Researcher: An arginine on a target loop offers both a positive charge and a long stem to lean against, beside a patch of leucine, valines and prolines. The target is an acetyltransferase from Enterobacteriaceae, and the binder is a helical minibinder of 87 residues.

Target sequence: MRHPGSHRRYYRDDVQLGPQVNIYTVSHPINPGHRSTGIEYVQPVTIGDRVWIGGKSVVLPGVKIGNDVVIAAGSVVTRDIPDRVIAGGVPARVLKHIQ

Starting binder: SEFEQRYGTPAEYAEIRKVFVGLWNRLDEAELGDLPQILKDYKKEAKRLRKKYKNIPALMQLIQIYIISFENEFRRVKRELKRRAAQ

Predicted complex (target, then binder):
């Protein structure tokens, strides 16, 4: 079984990113004596299940995106996105609630 | 550290996020008459943050993204509140 969480589990099941999506994160070494072995994310981005992020969107550090979310292409996600919505724009706003 | 000088610290990222999220929360609840003060506070904080972090490129890029996004939202909210007041 392949290791599914090798990248800090930023993504859950069924996450799709369009082309040129930028998940804005910054990593920080966590093992000072072993500089090449550990990574700490300064402000992690969390993305839930069944999320589609349209192309050329940017997601800022520390943002949590819920489950069942669509982010319209070209959006800048500056705040957390609740479950079951379509969001978009600069800054991204909830545009529609999904049943 | 050299890394932190180039990329910033967790506390610095949290400070910047707290400032802008706080301003957006105020916009979410704003009436038309609140907008002058919100804009004044925004300009003060944006100037402060740009000056404070001018030598940390990653933080400056982040601040610029927040600034563009905030100004765009402020204009949208102002237009909407003016439209409602004219009805």
């Amino acid at each position: 079984m392949r290791h599914p969480g090798s990248h800090r589990r930023y993504y859950r099941d069924d996450v799709q990113l369009g082309p040129q999506v930028n998940i804005y994160t910054v990593s920080h070494p966590i093992n000072p004596g072993h500089r090449s072995t550990g990574i700490e994310y300064v402000q992690p981005v969390t993305i839930g299940d069944r999320v589609w992020i349209g192309g050329k969107s940017v997601v800022l550090p520390g943002v949590k995106i819920g489950n069942d979310v669509v982010i319209a292409a070209g959006s800048v996600v500056t705040r957390d996105i609740p479950d079951r919505v379509i969001a978009g724009g600069v800054p991204a706003r909830v545009l529609k609630h999904i049943q | 550290s050299e890394f932190e000088q180039r990329y910033g610290t967790p506390a610095e990222y949290a400070e910047i996020r707290k400032v802008f999220v706080g301003l957006w929360n105020r916009l979410d609840e704003a009436e038309l008459g609140d907008l002058p003060q919100i804009l004044k506070d925004y300009k003060k904080e944006a100037k402060r943050l740009r000056k404070k972090y001018k030598n940390i490129p990653a933080l400056m890029q982040l601040i610029q993204i927040y600034i563009i996004s905030f100004e765009n939202e402020f204009r949208r909210v102002k237009r909407e509140l003016k439209r409602r007041a004219a009805q």

Modeller: That is the target's Arg79, which faces binder helix 2, while helix 4 runs across the target's Tyr24, Leu60 and Pro91. Every structure and effect here is computed, not measured. Each candidate carries replacements in the binder and is compared with the incumbent, the best design so far.

Researcher: Does F3L/Y7F improve or worsen predicted binding?

Modeller: It worsens it greatly, and no reliable pose emerges. In helix 1, Phe3 lies along the target's Val26 to Pro29, and Tyr7 touches Val26. One loses its ring and the other its hydroxyl, but their effects cannot be separated.

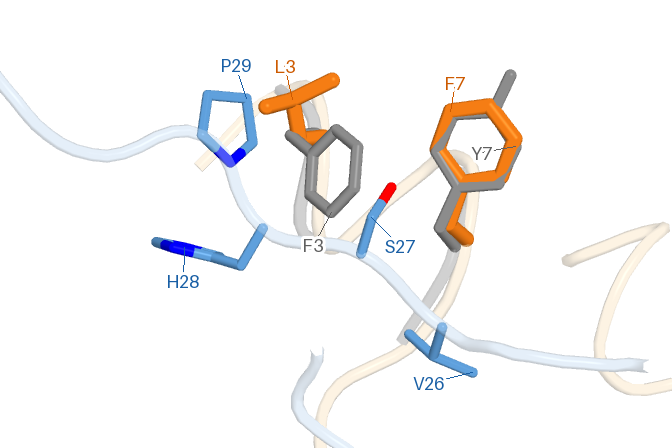
F3L/Y7F near target Val26, Ser27, His28 and Pro29, with old side chains gray, new ones orange and target residues blue. The close-ups each come from a single predicted structure, whose polar contacts are dashed; a bond that most other predictions lack is treated as absent in the text.

Researcher: Is Q61H/E73K expected to hold the target more firmly?

Modeller: No, far less firmly, with no dependable placement. Binder Gln61 rests on the target's Tyr24, and binder Glu73 forms a salt bridge with its Arg93. Lysine there might be repelled, though the histidine could also be responsible.

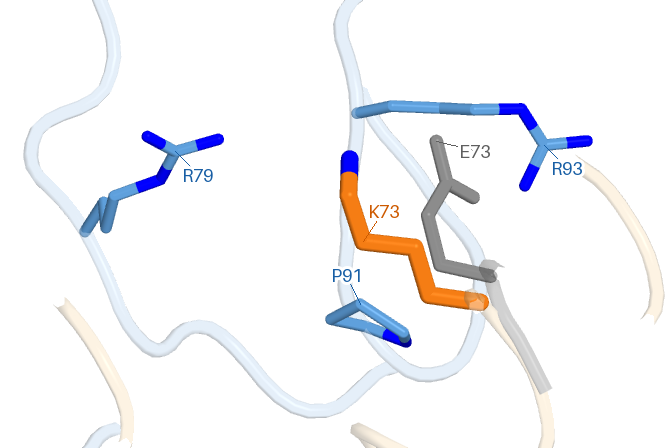
E73K with target Arg79, Pro91 and Arg93.

Researcher: Is E73I likely to strengthen binding?

Modeller: Yes, likely, and it becomes the incumbent. Isoleucine gives up the salt bridge but keeps the target's Pro91 and adds Val76 and Val90, so nonpolar contact seems to repay the loss. The binder also shifts: its Trp24 reaches target Leu60, its Tyr7 meets target His28, and its Arg17 hydrogen-bonds to the backbone of target Pro61.

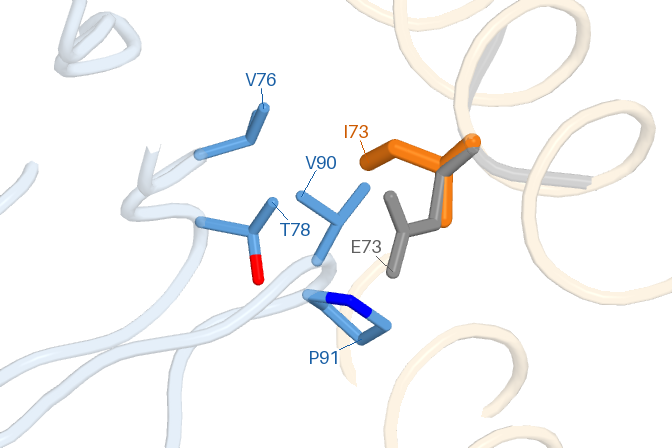
E73I with target Val76, Thr78, Val90 and Pro91, the old binder overlaid on the new pose.

Researcher: Is it correct that Y7R/I65H outperforms this incumbent in the predictions?

Modeller: No, it falls far short and has no clear pose. Binder Tyr7 lies against target His28, and binder Ile65 against target Pro61. Both become more polar, and either change could matter.

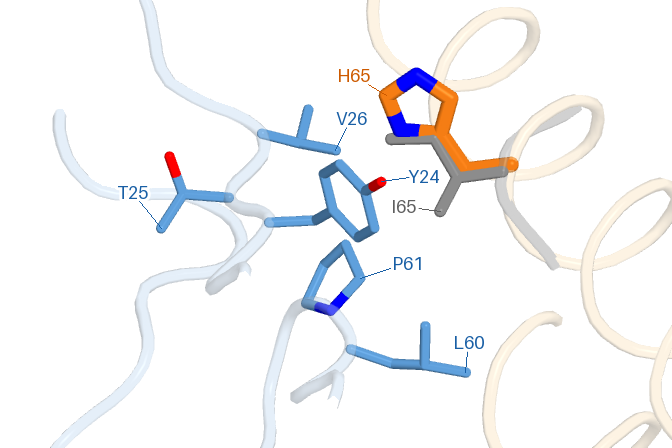
I65H overlaid on the earlier pose, with target Tyr24, Val26, Leu60 and Pro61.

Researcher: What does Y66F/V77Q do to modelled binding?

Modeller: It weakens it sharply, leaving the placement uncertain. Binder Tyr66 covers target Leu60 and hydrogen-bonds to the Pro61 backbone, a bond that phenylalanine's ring cannot make. That is a plausible cost, but binder Val77, which grazes target Val90 and Pro91, turns polar at the same time.

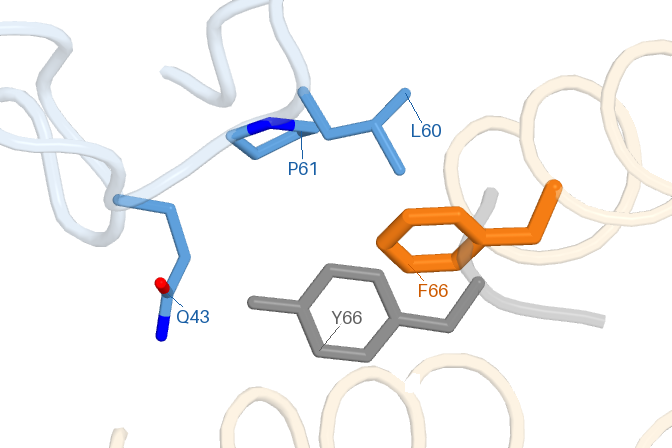
Y66F with target Gln43, Leu60 and Pro61.

Researcher: Would F3W/Y7D give a firmer predicted grip?

Modeller: No, a much looser one, without a trustworthy pose. Both original rings touch the target's His28. Tryptophan may be too bulky, or aspartate a poor substitute for the tyrosine.

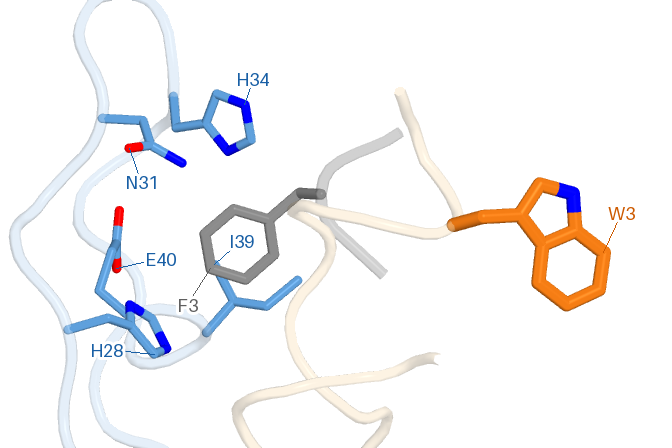
F3W overlaid on the earlier pose, with target His28, Asn31 and His34.

Researcher: Is F3D/S69A likely to bind more strongly?

Modeller: Yes, likely, and both replacements are kept. Binder Asp3 gives up the phenylalanine's contact with target His28 and finds no steady partner, so that ring appears dispensable. Binder Ala69 touches target Leu60 as serine did. Dropping a hydroxyl beside a leucine may help, and alanine favors helices, but the contacts don't reveal which change matters.

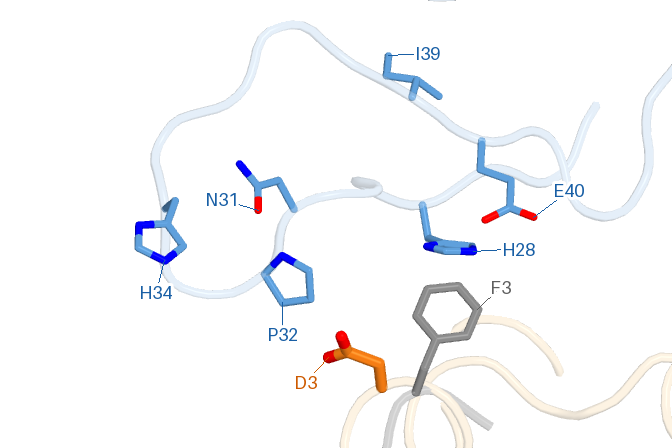
F3D with target His28, Asn31, Pro32 and His34.

Researcher: Does W24L/I65H beat the new incumbent in the predictions?

Modeller: No, it does far worse, and its position on the target is unresolved. Binder Trp24 spans the target's Leu60, Thr78 and Arg79, and leucine offers less surface. Binder Ile65 again trades a nonpolar side chain at target Pro61 for histidine. The pair fails here, which says little about either alone.

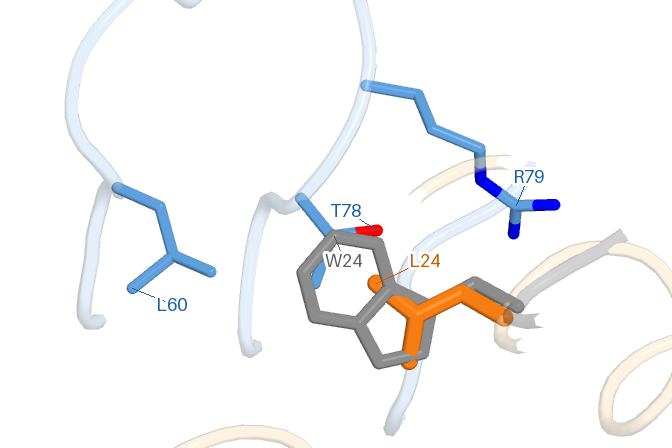
W24L overlaid on the earlier pose, with target Leu60, Thr78 and Arg79.

Researcher: Is N25H/D28F/L62M predicted to help or hurt?

Modeller: To hurt badly, with no credible pose. Binder Asn25 hydrogen-bonds to the target's Arg79 and binder Asp28 forms a salt bridge with it, which phenylalanine cannot do. Disturbing those partners may be the problem, although binder Leu62, seated on target Val26, Gln43 and Pro61, changes too.

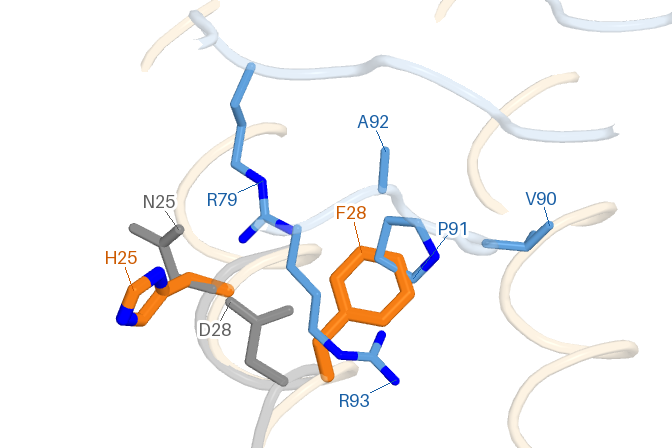
D28F and N25H overlaid on the earlier pose, with target Arg79, Pro91 and Arg93.

Researcher: Is the target expected to be bound more tightly by Y7R/I73E?

Modeller: No, much less tightly. Binder Arg7 loses target His28 and has no lasting contact. The restored Glu73 keeps target Pro91 but lets go of Val76 and Val90, without recovering its salt bridge. The pose moves, and binder Trp24 loses target Leu60 and its backbone hydrogen bond to Arg79.

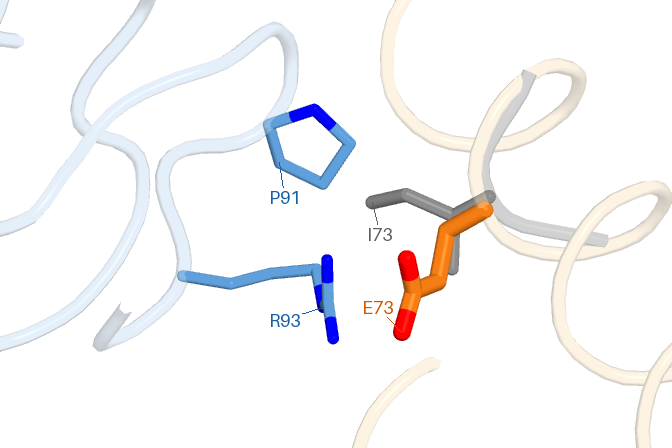
I73E with target Pro91 and Arg93, the old binder overlaid on the new pose.

Researcher: And is Y7R/W24L/I73E likely to strengthen binding?

Modeller: Yes, likely, and all three carry forward. Binder Arg7 only brushes target Val26, Ser27 and Pro29, Glu73 touches target Pro91, and Leu24 rests on target Thr78 and Arg79. The binder resettles, with its Leu62 reaching target Leu60 and its Ala58 and Ile65 engaging target Tyr24. Only W24L separates this from the previous candidate, so leucine makes the difference in this setting. Perhaps the smaller side chain lets helix 4 seat better when position 73 is glutamate.

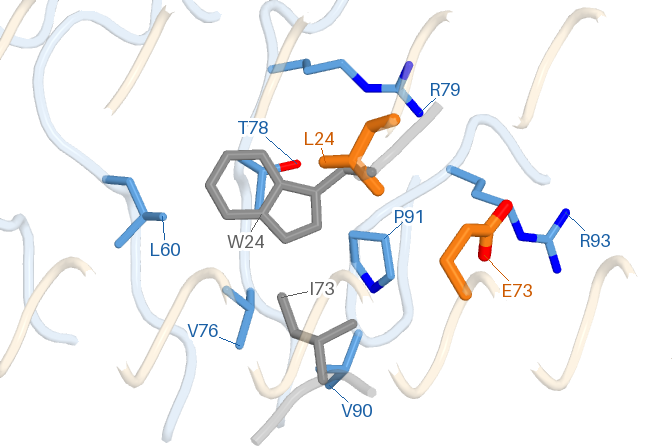
W24L and I73E with target Leu60, Thr78, Arg79, Pro91 and Arg93.

Researcher: Would it be correct to say Y66W/R76A is the better modelled binder?

Modeller: No, it is far poorer. Binder Trp66 touches target Leu60 and Thr78 just as tyrosine does, but binder Leu24 loses Thr78, possibly through crowding. Ala76 removes a positive charge near the target's Arg93, yet hardly reaches the residue that binder Arg76 lay against. That contact may be worth the repulsion, though the two changes are confounded.

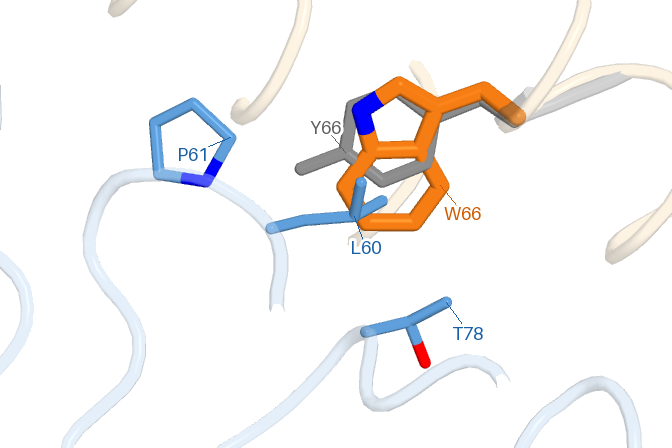
Y66W with target Leu60, Pro61 and Thr78.

Researcher: Does E12G/I65H raise or lower predicted affinity?

Modeller: It raises it, giving a new incumbent. Binder His65 keeps isoleucine's contacts with target Tyr24 and Leu60 and adds Val58. Binder Pro10 gains target His28, while binder Ala58 loses its hydrogen bond to Tyr24. Position 65 faced target Pro61 in the designs where candidates with histidine failed, so the ring may suit this newer pose. Position 12 has no steady target contact either way, but an indirect effect of glycine remains possible.

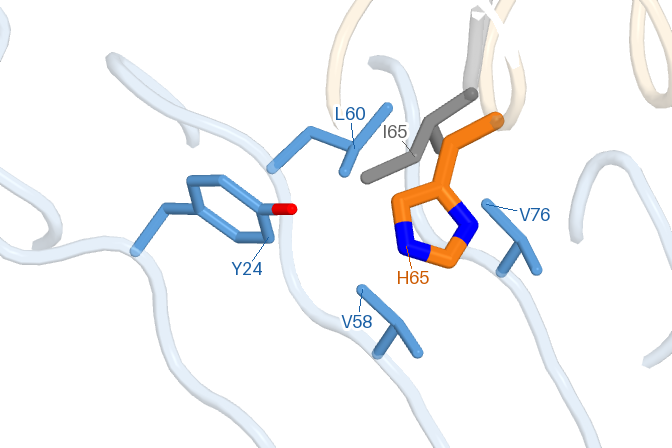
I65H with target Tyr24, Val58, Leu60 and Val76.

Researcher: Should D28S/E73Q hold the target more firmly, by prediction?

Modeller: No, far less firmly, and no convincing pose remains. Binder Ser28 cannot form aspartate's salt bridge to target Arg79, and Gln73 neutralizes the glutamate at target Pro91. Since uncharged isoleucine worked at 73 earlier, I suspect the lost aspartate, without being able to isolate it.

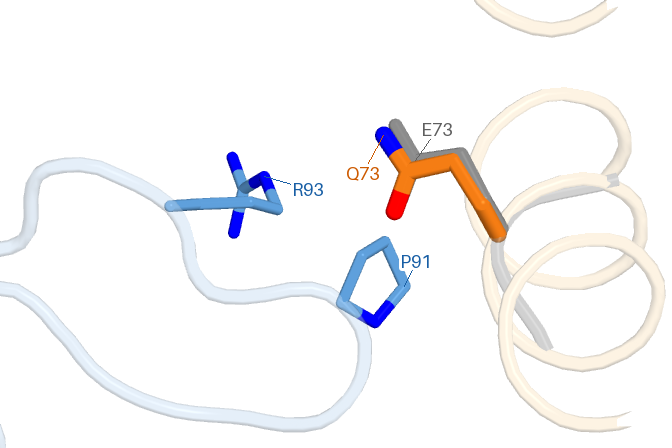
E73Q overlaid on the earlier pose, with target Pro91 and Arg93.

Researcher: Is Y66Q likely to tighten binding?

Modeller: No, it probably weakens it. Glutamine still reaches target Leu60 but loses Thr78, as does binder Leu24. Binder Arg17 leaves the target's Pro61 backbone for the Thr78 backbone and a salt bridge with Asp80, which apparently does not compensate. Tyrosine seems to fit here in a way that glutamine does not.

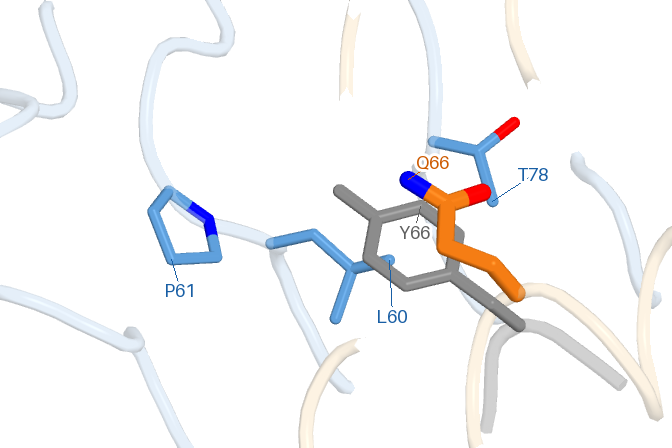
Y66Q with target Leu60, Pro61 and Thr78.

Researcher: Does L24R outperform the incumbent in computed binding?

Modeller: No, it underperforms. Binder Leu24 touches target Thr78 and Arg79, with a backbone hydrogen bond to the latter. Arginine keeps only the contact with Arg79 and sets like charges together, a likely source of repulsion. Binder Val21 also loses Arg79, and binder Pro10 loses target His28 and Val42.

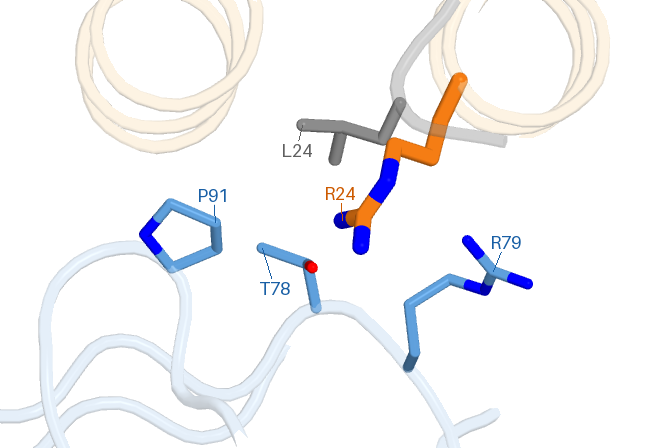
L24R with target Thr78, Arg79 and Pro91.

Researcher: Which design comes out best overall?

Modeller: The incumbent, carrying F3D/Y7R/E12G/W24L/I65H/S69A, with position 73 back at glutamate. It is predicted to bind far better than the start, with a confidently modelled interface.

Final binder: SEDEQRRGTPAGYAEIRKVFVGLLNRLDEAELGDLPQILKDYKKEAKRLRKKYKNIPALMQLIQHYIIAFENEFRRVKRELKRRAAQ

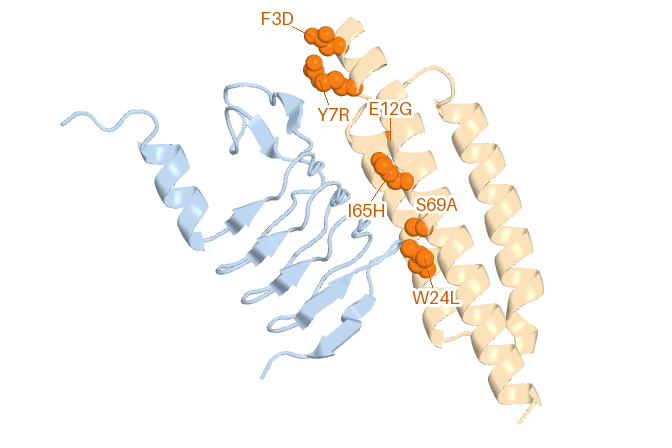
The final complex, with the target pale blue, the binder pale orange and side chains that differ from the start as orange spheres.

Researcher: So what does this target want from a binder?

Modeller: The predictions favor surrounding the target's Arg79 with nonpolar side chains at binder positions 21 and 24, a hydrogen-bonding Asn25 and a negative Asp28. They also favor covering the target's Tyr24, Val58 and Leu60 patch with binder Leu62, His65 and Tyr66. On one side, binder Ala69, Asn72, Glu73 and Arg76 meet the target's Val90, Pro91 and Arg93. On the other, binder Pro10 and Tyr13 touch target His28, Val42, Tyr24 and Val26, and binder Arg17 bonds to the target's Pro61 backbone. The aromatic rings of helix 1 appear unnecessary in this pose.

They disfavor positive charge at binder position 24 and glutamine at 66. Every candidate that removes Asp28 or Tyr66 also fares worse, though mostly with other replacements alongside. Finally, they favor choosing positions 24, 65 and 73 together, since the same side chain appears in both better and worse designs depending on its companions and the pose.